User: One glutamate on a helix of the target, a nucleotidyltransferase domain-containing protein from Carboxydocella, is surrounded by a nanobody's lysine, arginine, tyrosine and isoleucine. How do changes to this binder play out, there and elsewhere?

Target: MCYNKIKQLNQKAVIKMNEDVIQEMVNAIRTKFNPEQIIVFGSWARGEANEDSDIDFLVIMPDEIPNKRFLQIEIRKALRGFAIPKDVVVLSKNEISKYKNINGLVYKNALEEGRVYYGR

Starting nanobody: EVQLAESGGGLVEPGGSLRLSCAASGRGSKVYTMGWGRQAPGKQRELVATINIRGRTYYVDSVKGRFTISRDNAKNTVYLQMNSLKPEDTAVYYCNALSLDEDGVLHNSWGQGTQVTVSS

Expert: That is the target's Glu112, numbering each chain sequentially rather than by an antibody scheme. Every structure and binding effect here is computed, not measured. Each variant is compared with the parent sequence, the best design so far.

User: In CDR1, the binder's Tyr32 rests against the target's Leu111 and Glu112. Is the Tyr32→Gln variant predicted to hold on as well as before?

Expert: No, it is predicted to hold on less well. The complex cannot be modelled confidently, so the new contacts are unknown. Glutamine may be a poor substitute for a broad ring against this helix.

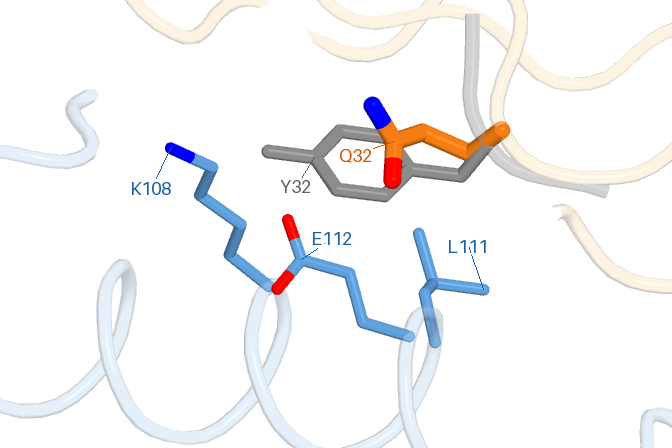
Tyr32→Gln near Lys108, Leu111 and Glu112, with the old side chain gray, the new one orange and target residues blue. Throughout, dashed lines are the polar contacts of just the one model drawn; the discussion ignores those that don't recur across predictions.

User: Asn52 in CDR2 hydrogen-bonds to the target's backbone at Glu113 and Gly114. Suppose Asn52→Asp were present. Would predicted binding be poorer?

Expert: Yes, far poorer, and no reliable pose emerges. Asparagine's amide can donate hydrogen bonds to backbone carbonyls, whereas aspartate cannot, and its charge probably clashes with the nearby glutamates.

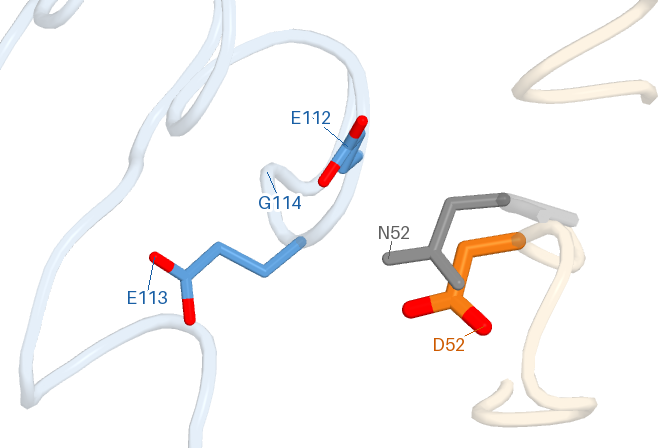
Asn52→Asp beside the target's Glu112, Glu113 and Gly114.

User: Tyr58, also in CDR2, hydrogen-bonds to the target's Gln23 and lies against Tyr117. Does Tyr58→Gln strengthen the predicted hold?

Expert: Yes, predicted binding strengthens, and this becomes the parent sequence. Gln58 still touches Tyr117 and now hydrogen-bonds to the target's Glu19 and Arg115. An amide that both donates and accepts may suit these oppositely charged neighbors.

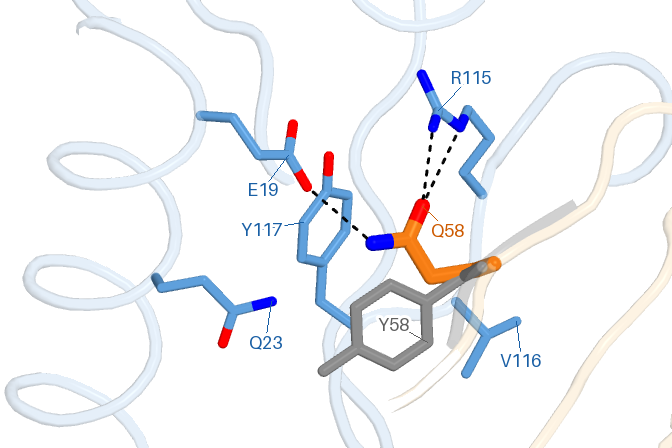
Tyr58→Gln among the target's Glu19, Gln23, Arg115 and Tyr117.

User: The binder's Arg56 in CDR2 leans on the target's Arg46 and hydrogen-bonds to its backbone. Would you keep the Arg56→Trp variant or drop it?

Expert: Keep it; predicted binding improves. Trp56 spreads across the target's Ala45, Arg46, Glu113 and Arg115. An indole ring likely suits arginine neighbors better than another positive charge does. The gain comes despite the binder's Gln58 losing its bond to Arg115 and its Leu98 leaving Gln37.

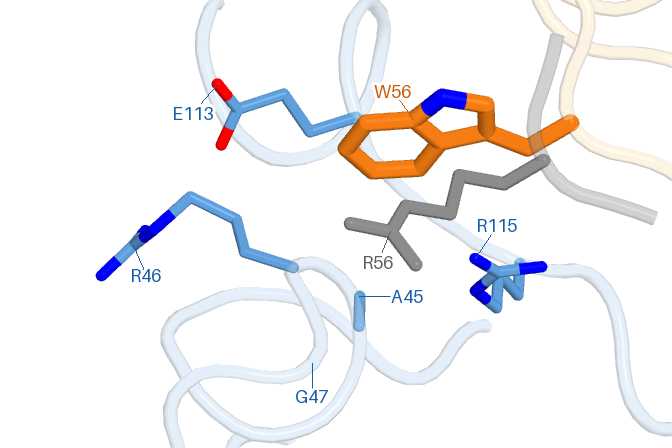
Arg56→Trp with the target's Ala45, Arg46, Glu113 and Arg115.

User: In this parent sequence, Gly104 of CDR3 only grazes the target's Ser97. Does the Gly104→Ser variant hold on as well in the predictions?

Expert: Yes, and even better, so it is carried forward. Ser104 sits against Ser97 and restores a backbone-to-backbone hydrogen bond seen in the starting design, while the binder's Leu98 returns to Gln37. Replacing flexible glycine may steady the loop.

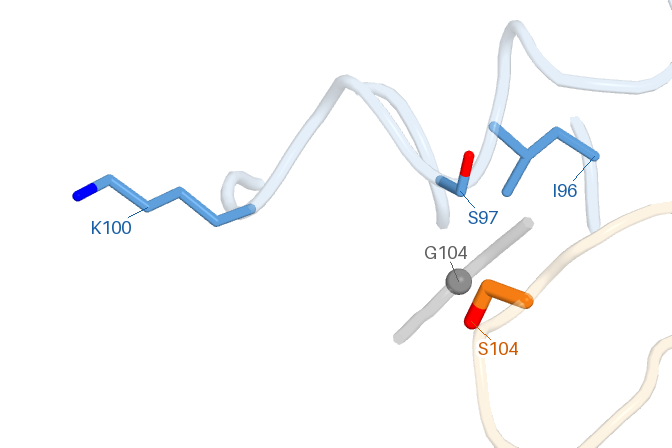
Gly104→Ser near the target's Ile96, Ser97 and Lys100.

User: Leu106 in CDR3 nestles among the target's Ile60, Lys93 and Leu111, sharing a backbone hydrogen bond with Lys93. With Leu106→Ile, would the binder be expected to do worse?

Expert: No, it is predicted to be about as good, so the parent sequence stays. Ile106 retains the Ile60 and Lys93 contacts and trades Leu111 for Ile96. This hydrophobic patch seems to accept either branched shape.

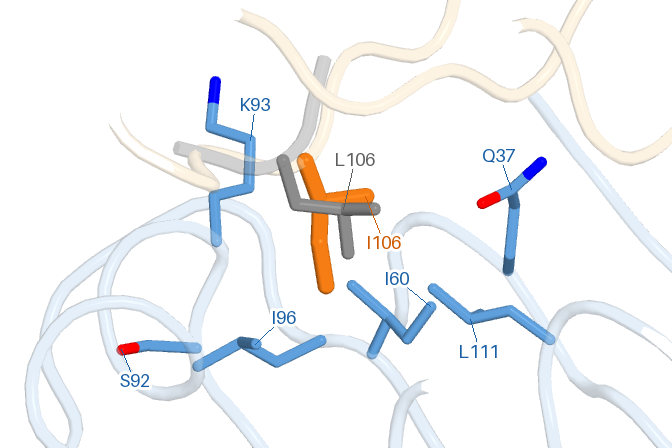
Leu106→Ile among the target's Ile60, Lys93, Ile96 and Leu111.

User: This variant combines Val31→Ile and Thr33→Ile in CDR1 with Leu100→Met and Ser104→Asp in CDR3. Val31 has no steady partner, Thr33 touches the target's Val116, Leu100 its Ile96 and Leu111, and Ser104 its Ser97. Do they strengthen modelled binding?

Expert: Yes, modelled binding strengthens, and all four enter the parent sequence. Ile31 still lacks a partner, Ile33 stays on Val116, and Met100 meets the target's Ile96 and Lys108. Asp104 keeps the Ser97 contacts, touches Ile96 and forms a salt bridge with Lys108. The binder's Arg54 also gains a hydrogen bond to the target's Asn109. Better charge pairing and hydrophobic fit are both plausible, but no single change can be credited.

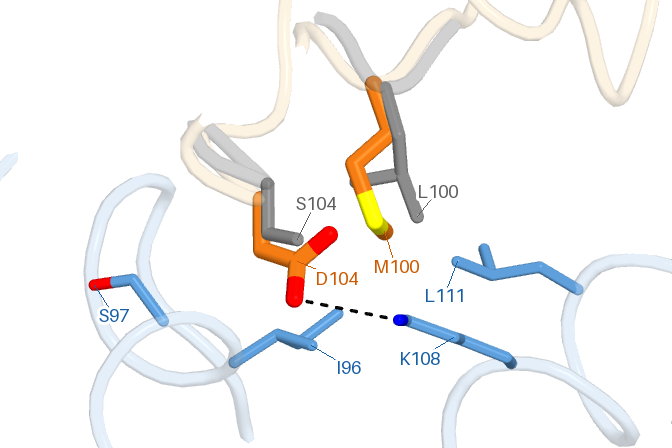
Ser104→Asp and Leu100→Met near the target's Ile96, Ser97, Lys108 and Leu111.

User: Thr50 in CDR2 sits on the target's Val116. Keep the Thr50→Asp variant or drop it?

Expert: Drop it; predicted binding suffers badly. Asp50 hardly reaches the target's Arg115 or Val116, and the binder's Trp56 loses Arg115. The likely cost is a charge shielded from water beside a hydrophobic valine, with no salt bridge to compensate.

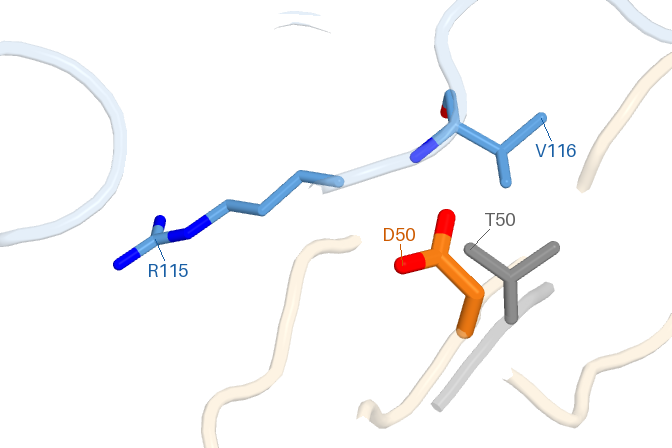
Thr50→Asp beside the target's Arg115 and Val116.

User: The binder's Asn108 in CDR3 hydrogen-bonds to the target's Glu36, Gln37 and the backbone of Arg120. Is the Asn108→Asp variant expected to hold on as well?

Expert: Yes, just as well by prediction, so the parent sequence stands. Asp108 loses those bonds, touches Lys93 and brings like charge close to Glu36. The binder's framework Leu47 gains a backbone bond with the target's Gly119, which might compensate, but the contacts don't fully explain the tolerance.

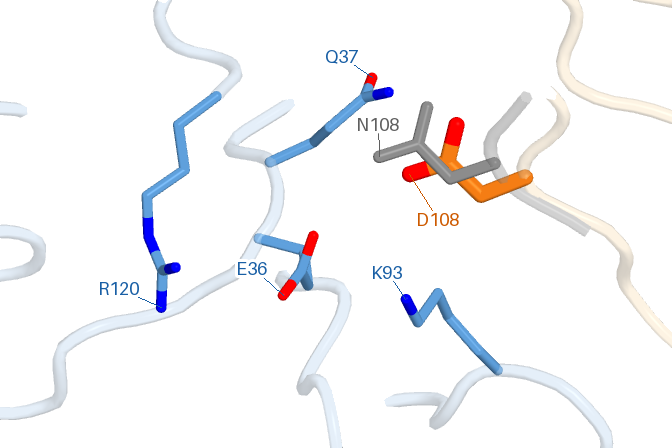
Asn108→Asp among the target's Glu36, Gln37, Lys93 and Arg120.

User: Asp103 in CDR3 just brushes the target's Ser97. Suppose Asp103→Tyr were present. Would computed binding be poorer?

Expert: No, it comes out about the same, and the change is not adopted. Tyr103 also makes only glancing contact with Ser97, so this side chain probably faces mostly solvent.

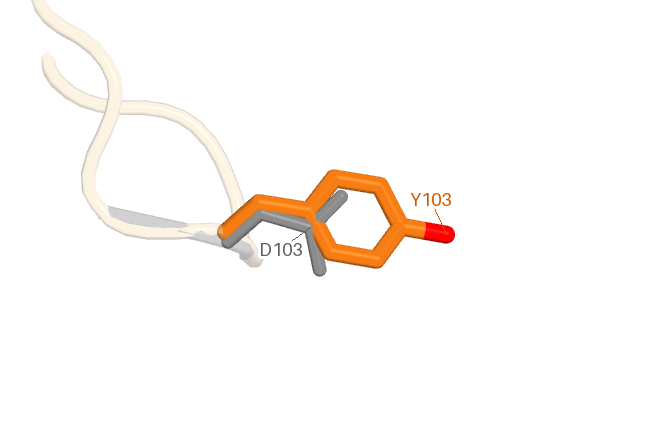
Asp103→Tyr, with no target residue close enough to draw.

User: Consider Arg54→Asp in CDR2 with Leu98→Asn, Asp104→Gln and Leu106→Phe in CDR3. Arg54 forms salt bridges with the target's Glu112 and Glu113, Leu98 touches its Gln37, Asp104 engages its Ile96, Ser97 and Lys108, and Leu106 its Lys93. Do these strengthen the predicted hold?

Expert: No, predicted binding gets much weaker, and none is kept. Asp54 scarcely touches Glu112, and Gln104 only skims the target's Ser97 and Lys100. Asn98 hydrogen-bonds to Gln37, while Phe106 leaves Lys93 for Ile96, Leu111 and a backbone bond to Ser97. Losing the salt bridges and putting an acid beside two glutamates are likely causes, though the four effects cannot be separated.

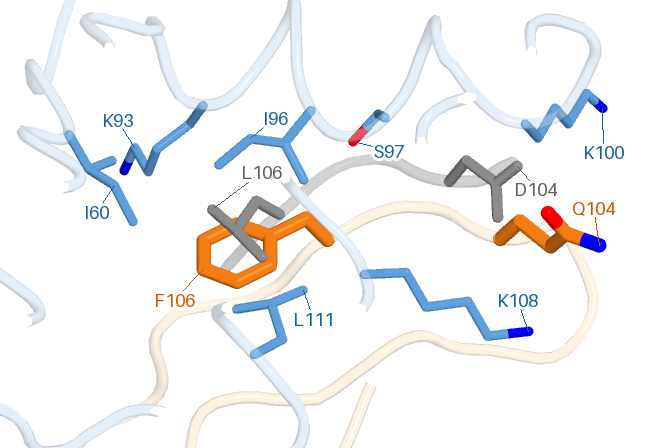
Leu106→Phe and Asp104→Gln near the target's Lys93, Ile96, Ser97, Lys108 and Leu111.

User: Thr57 in CDR2 hydrogen-bonds through its backbone to the target's Arg115. Would you keep Thr57→Ala or drop it?

Expert: Either way; predicted binding doesn't shift, so threonine stays. Ala57 makes the same bond, which presumably needs nothing from the side chain.

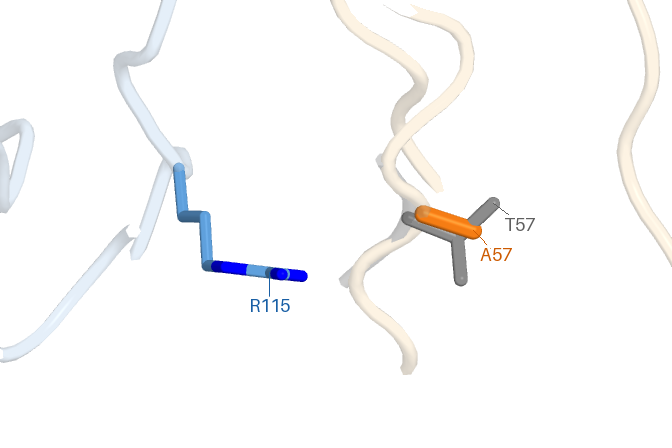
Thr57→Ala beside the target's Arg115.

User: The binder's Tyr32 now lies across the target's Lys108, Leu111 and Glu112. Does the Tyr32→Arg variant hold on as well in the modelling?

Expert: No, its modelled hold is weaker, so tyrosine remains. Arg32 touches Leu111 and forms a salt bridge with Glu112, but loses Lys108. Meanwhile the binder's Lys30 gives up its own salt bridge to Glu112. The charge pair seems merely to change hands, at the price of the ring's packing.

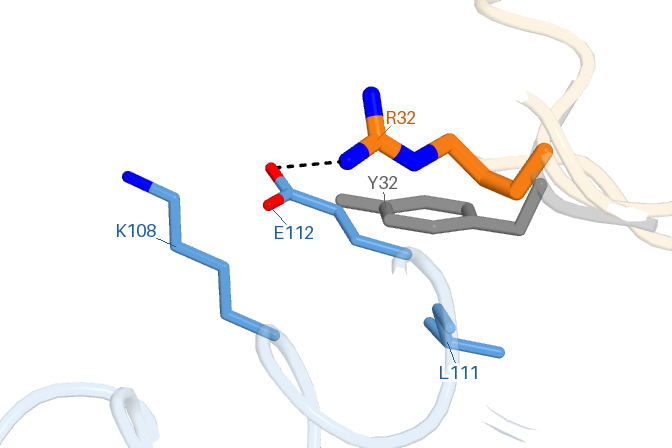
Tyr32→Arg against the target's Lys108, Leu111 and Glu112.

User: Suppose Tyr32→Lys, Asn52→Lys, Arg54→Asn and Asp104→Trp came together. The first three old residues all contact the target's Glu112, and Asp104 pairs with its Lys108. Would this be a poorer binder, as predicted?

Expert: Yes, the prediction is far poorer, and the parent sequence is unchanged. The pose is too uncertain to describe. The variant removes an aromatic ring, an amide bonded to target backbone and both partners it had in salt bridges at 54 and 104, so several losses may add up, with no one change to blame.

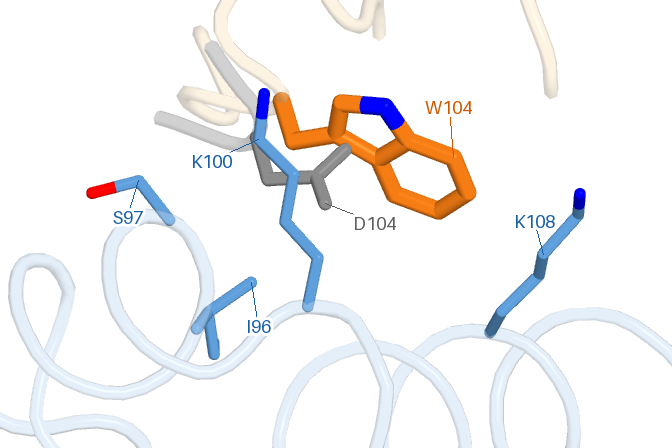
Asp104→Trp near the target's Ile96, Ser97, Lys100 and Lys108.

User: Returning to the binder's Thr50, on the target's Val116, does Thr50→Pro strengthen predicted binding?

Expert: No, it stays roughly where it was, and threonine is retained. Pro50 also rests on Val116, joined by the binder's Leu47 and Gln58. A compact, uncharged ring apparently fits, and the hydroxyl seems dispensable.

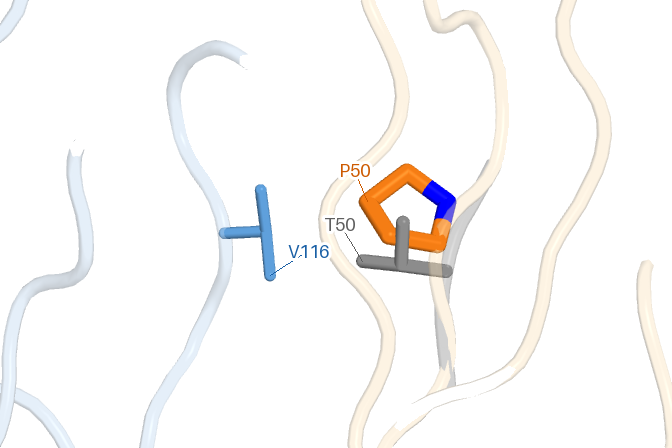
Thr50→Pro against the target's Val116.

User: Thr50→Gly removes the side chain that touches Val116 altogether. Keep it or drop it?

Expert: Either way; computed binding is about level, so the parent sequence stays. Gly50 has almost no contact with Val116, but the binder's Leu47 and Gln58 reach it instead. This suggests that aspartate's problem here is its charge rather than lost packing.

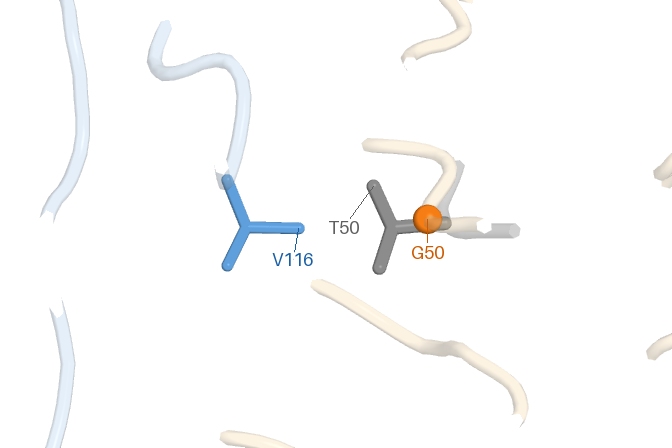
Thr50→Gly beside the target's Val116.

User: Tyr32→Phe takes the hydroxyl off the binder's ring that covers the target's Lys108, Leu111 and Glu112. Is this variant predicted to hold on as well?

Expert: Yes, it is predicted to do just as well, without displacing the parent sequence. Phe32 keeps the same contacts. Alongside the glutamine and arginine results, this points to the aromatic ring as what matters.

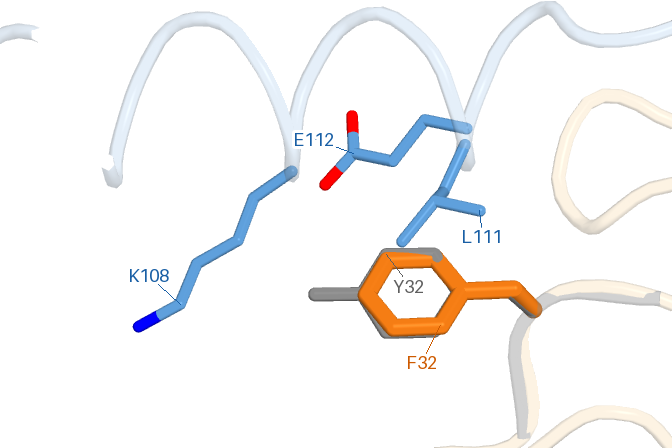
Tyr32→Phe against the target's Lys108, Leu111 and Glu112.

User: Which design is best overall?

Expert: The one carrying Val31→Ile, Thr33→Ile, Arg56→Trp, Tyr58→Gln, Leu100→Met and Gly104→Asp, the last by way of serine. It is predicted to bind far better than the start, with a confidently modelled interface.

Final nanobody: EVQLAESGGGLVEPGGSLRLSCAASGRGSKIYIMGWGRQAPGKQRELVATINIRGWTQYVDSVKGRFTISRDNAKNTVYLQMNSLKPEDTAVYYCNALSMDEDDVLHNSWGQGTQVTVSS

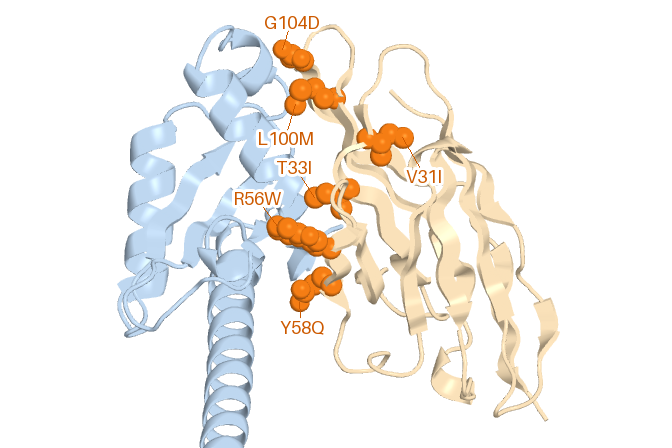
The whole final complex, with the target pale blue, the binder pale orange and side chains that differ from the start as orange spheres.

User: So what does this target want from a binder?

Expert: Around the target's Leu111 to Gly114, the predictions favor an aromatic ring at binder position 32 and asparagine at 52 to bond with the backbone. Lys30 and Arg54 supply positive partners for the glutamates, though neither is tested alone. Tryptophan is favored at 56, between the target's Arg46 and Arg115, and glutamine at 58, beside its Tyr117.

In CDR3, they favor leucine or isoleucine at 106, and a small polar residue at 104 that bonds through its backbone to the target's Ser97. Aspartate there also reaches the target's Lys108, but its support, like that for Ile33 and Met100, comes only from combined changes. Binder positions 57, 103 and 108 tolerate the substitutions tried.

The predictions argue against aspartate at 52 or at 50, which accepts small uncharged residues, and against trading the ring at 32 for a flexible polar side chain, even one that makes a salt bridge.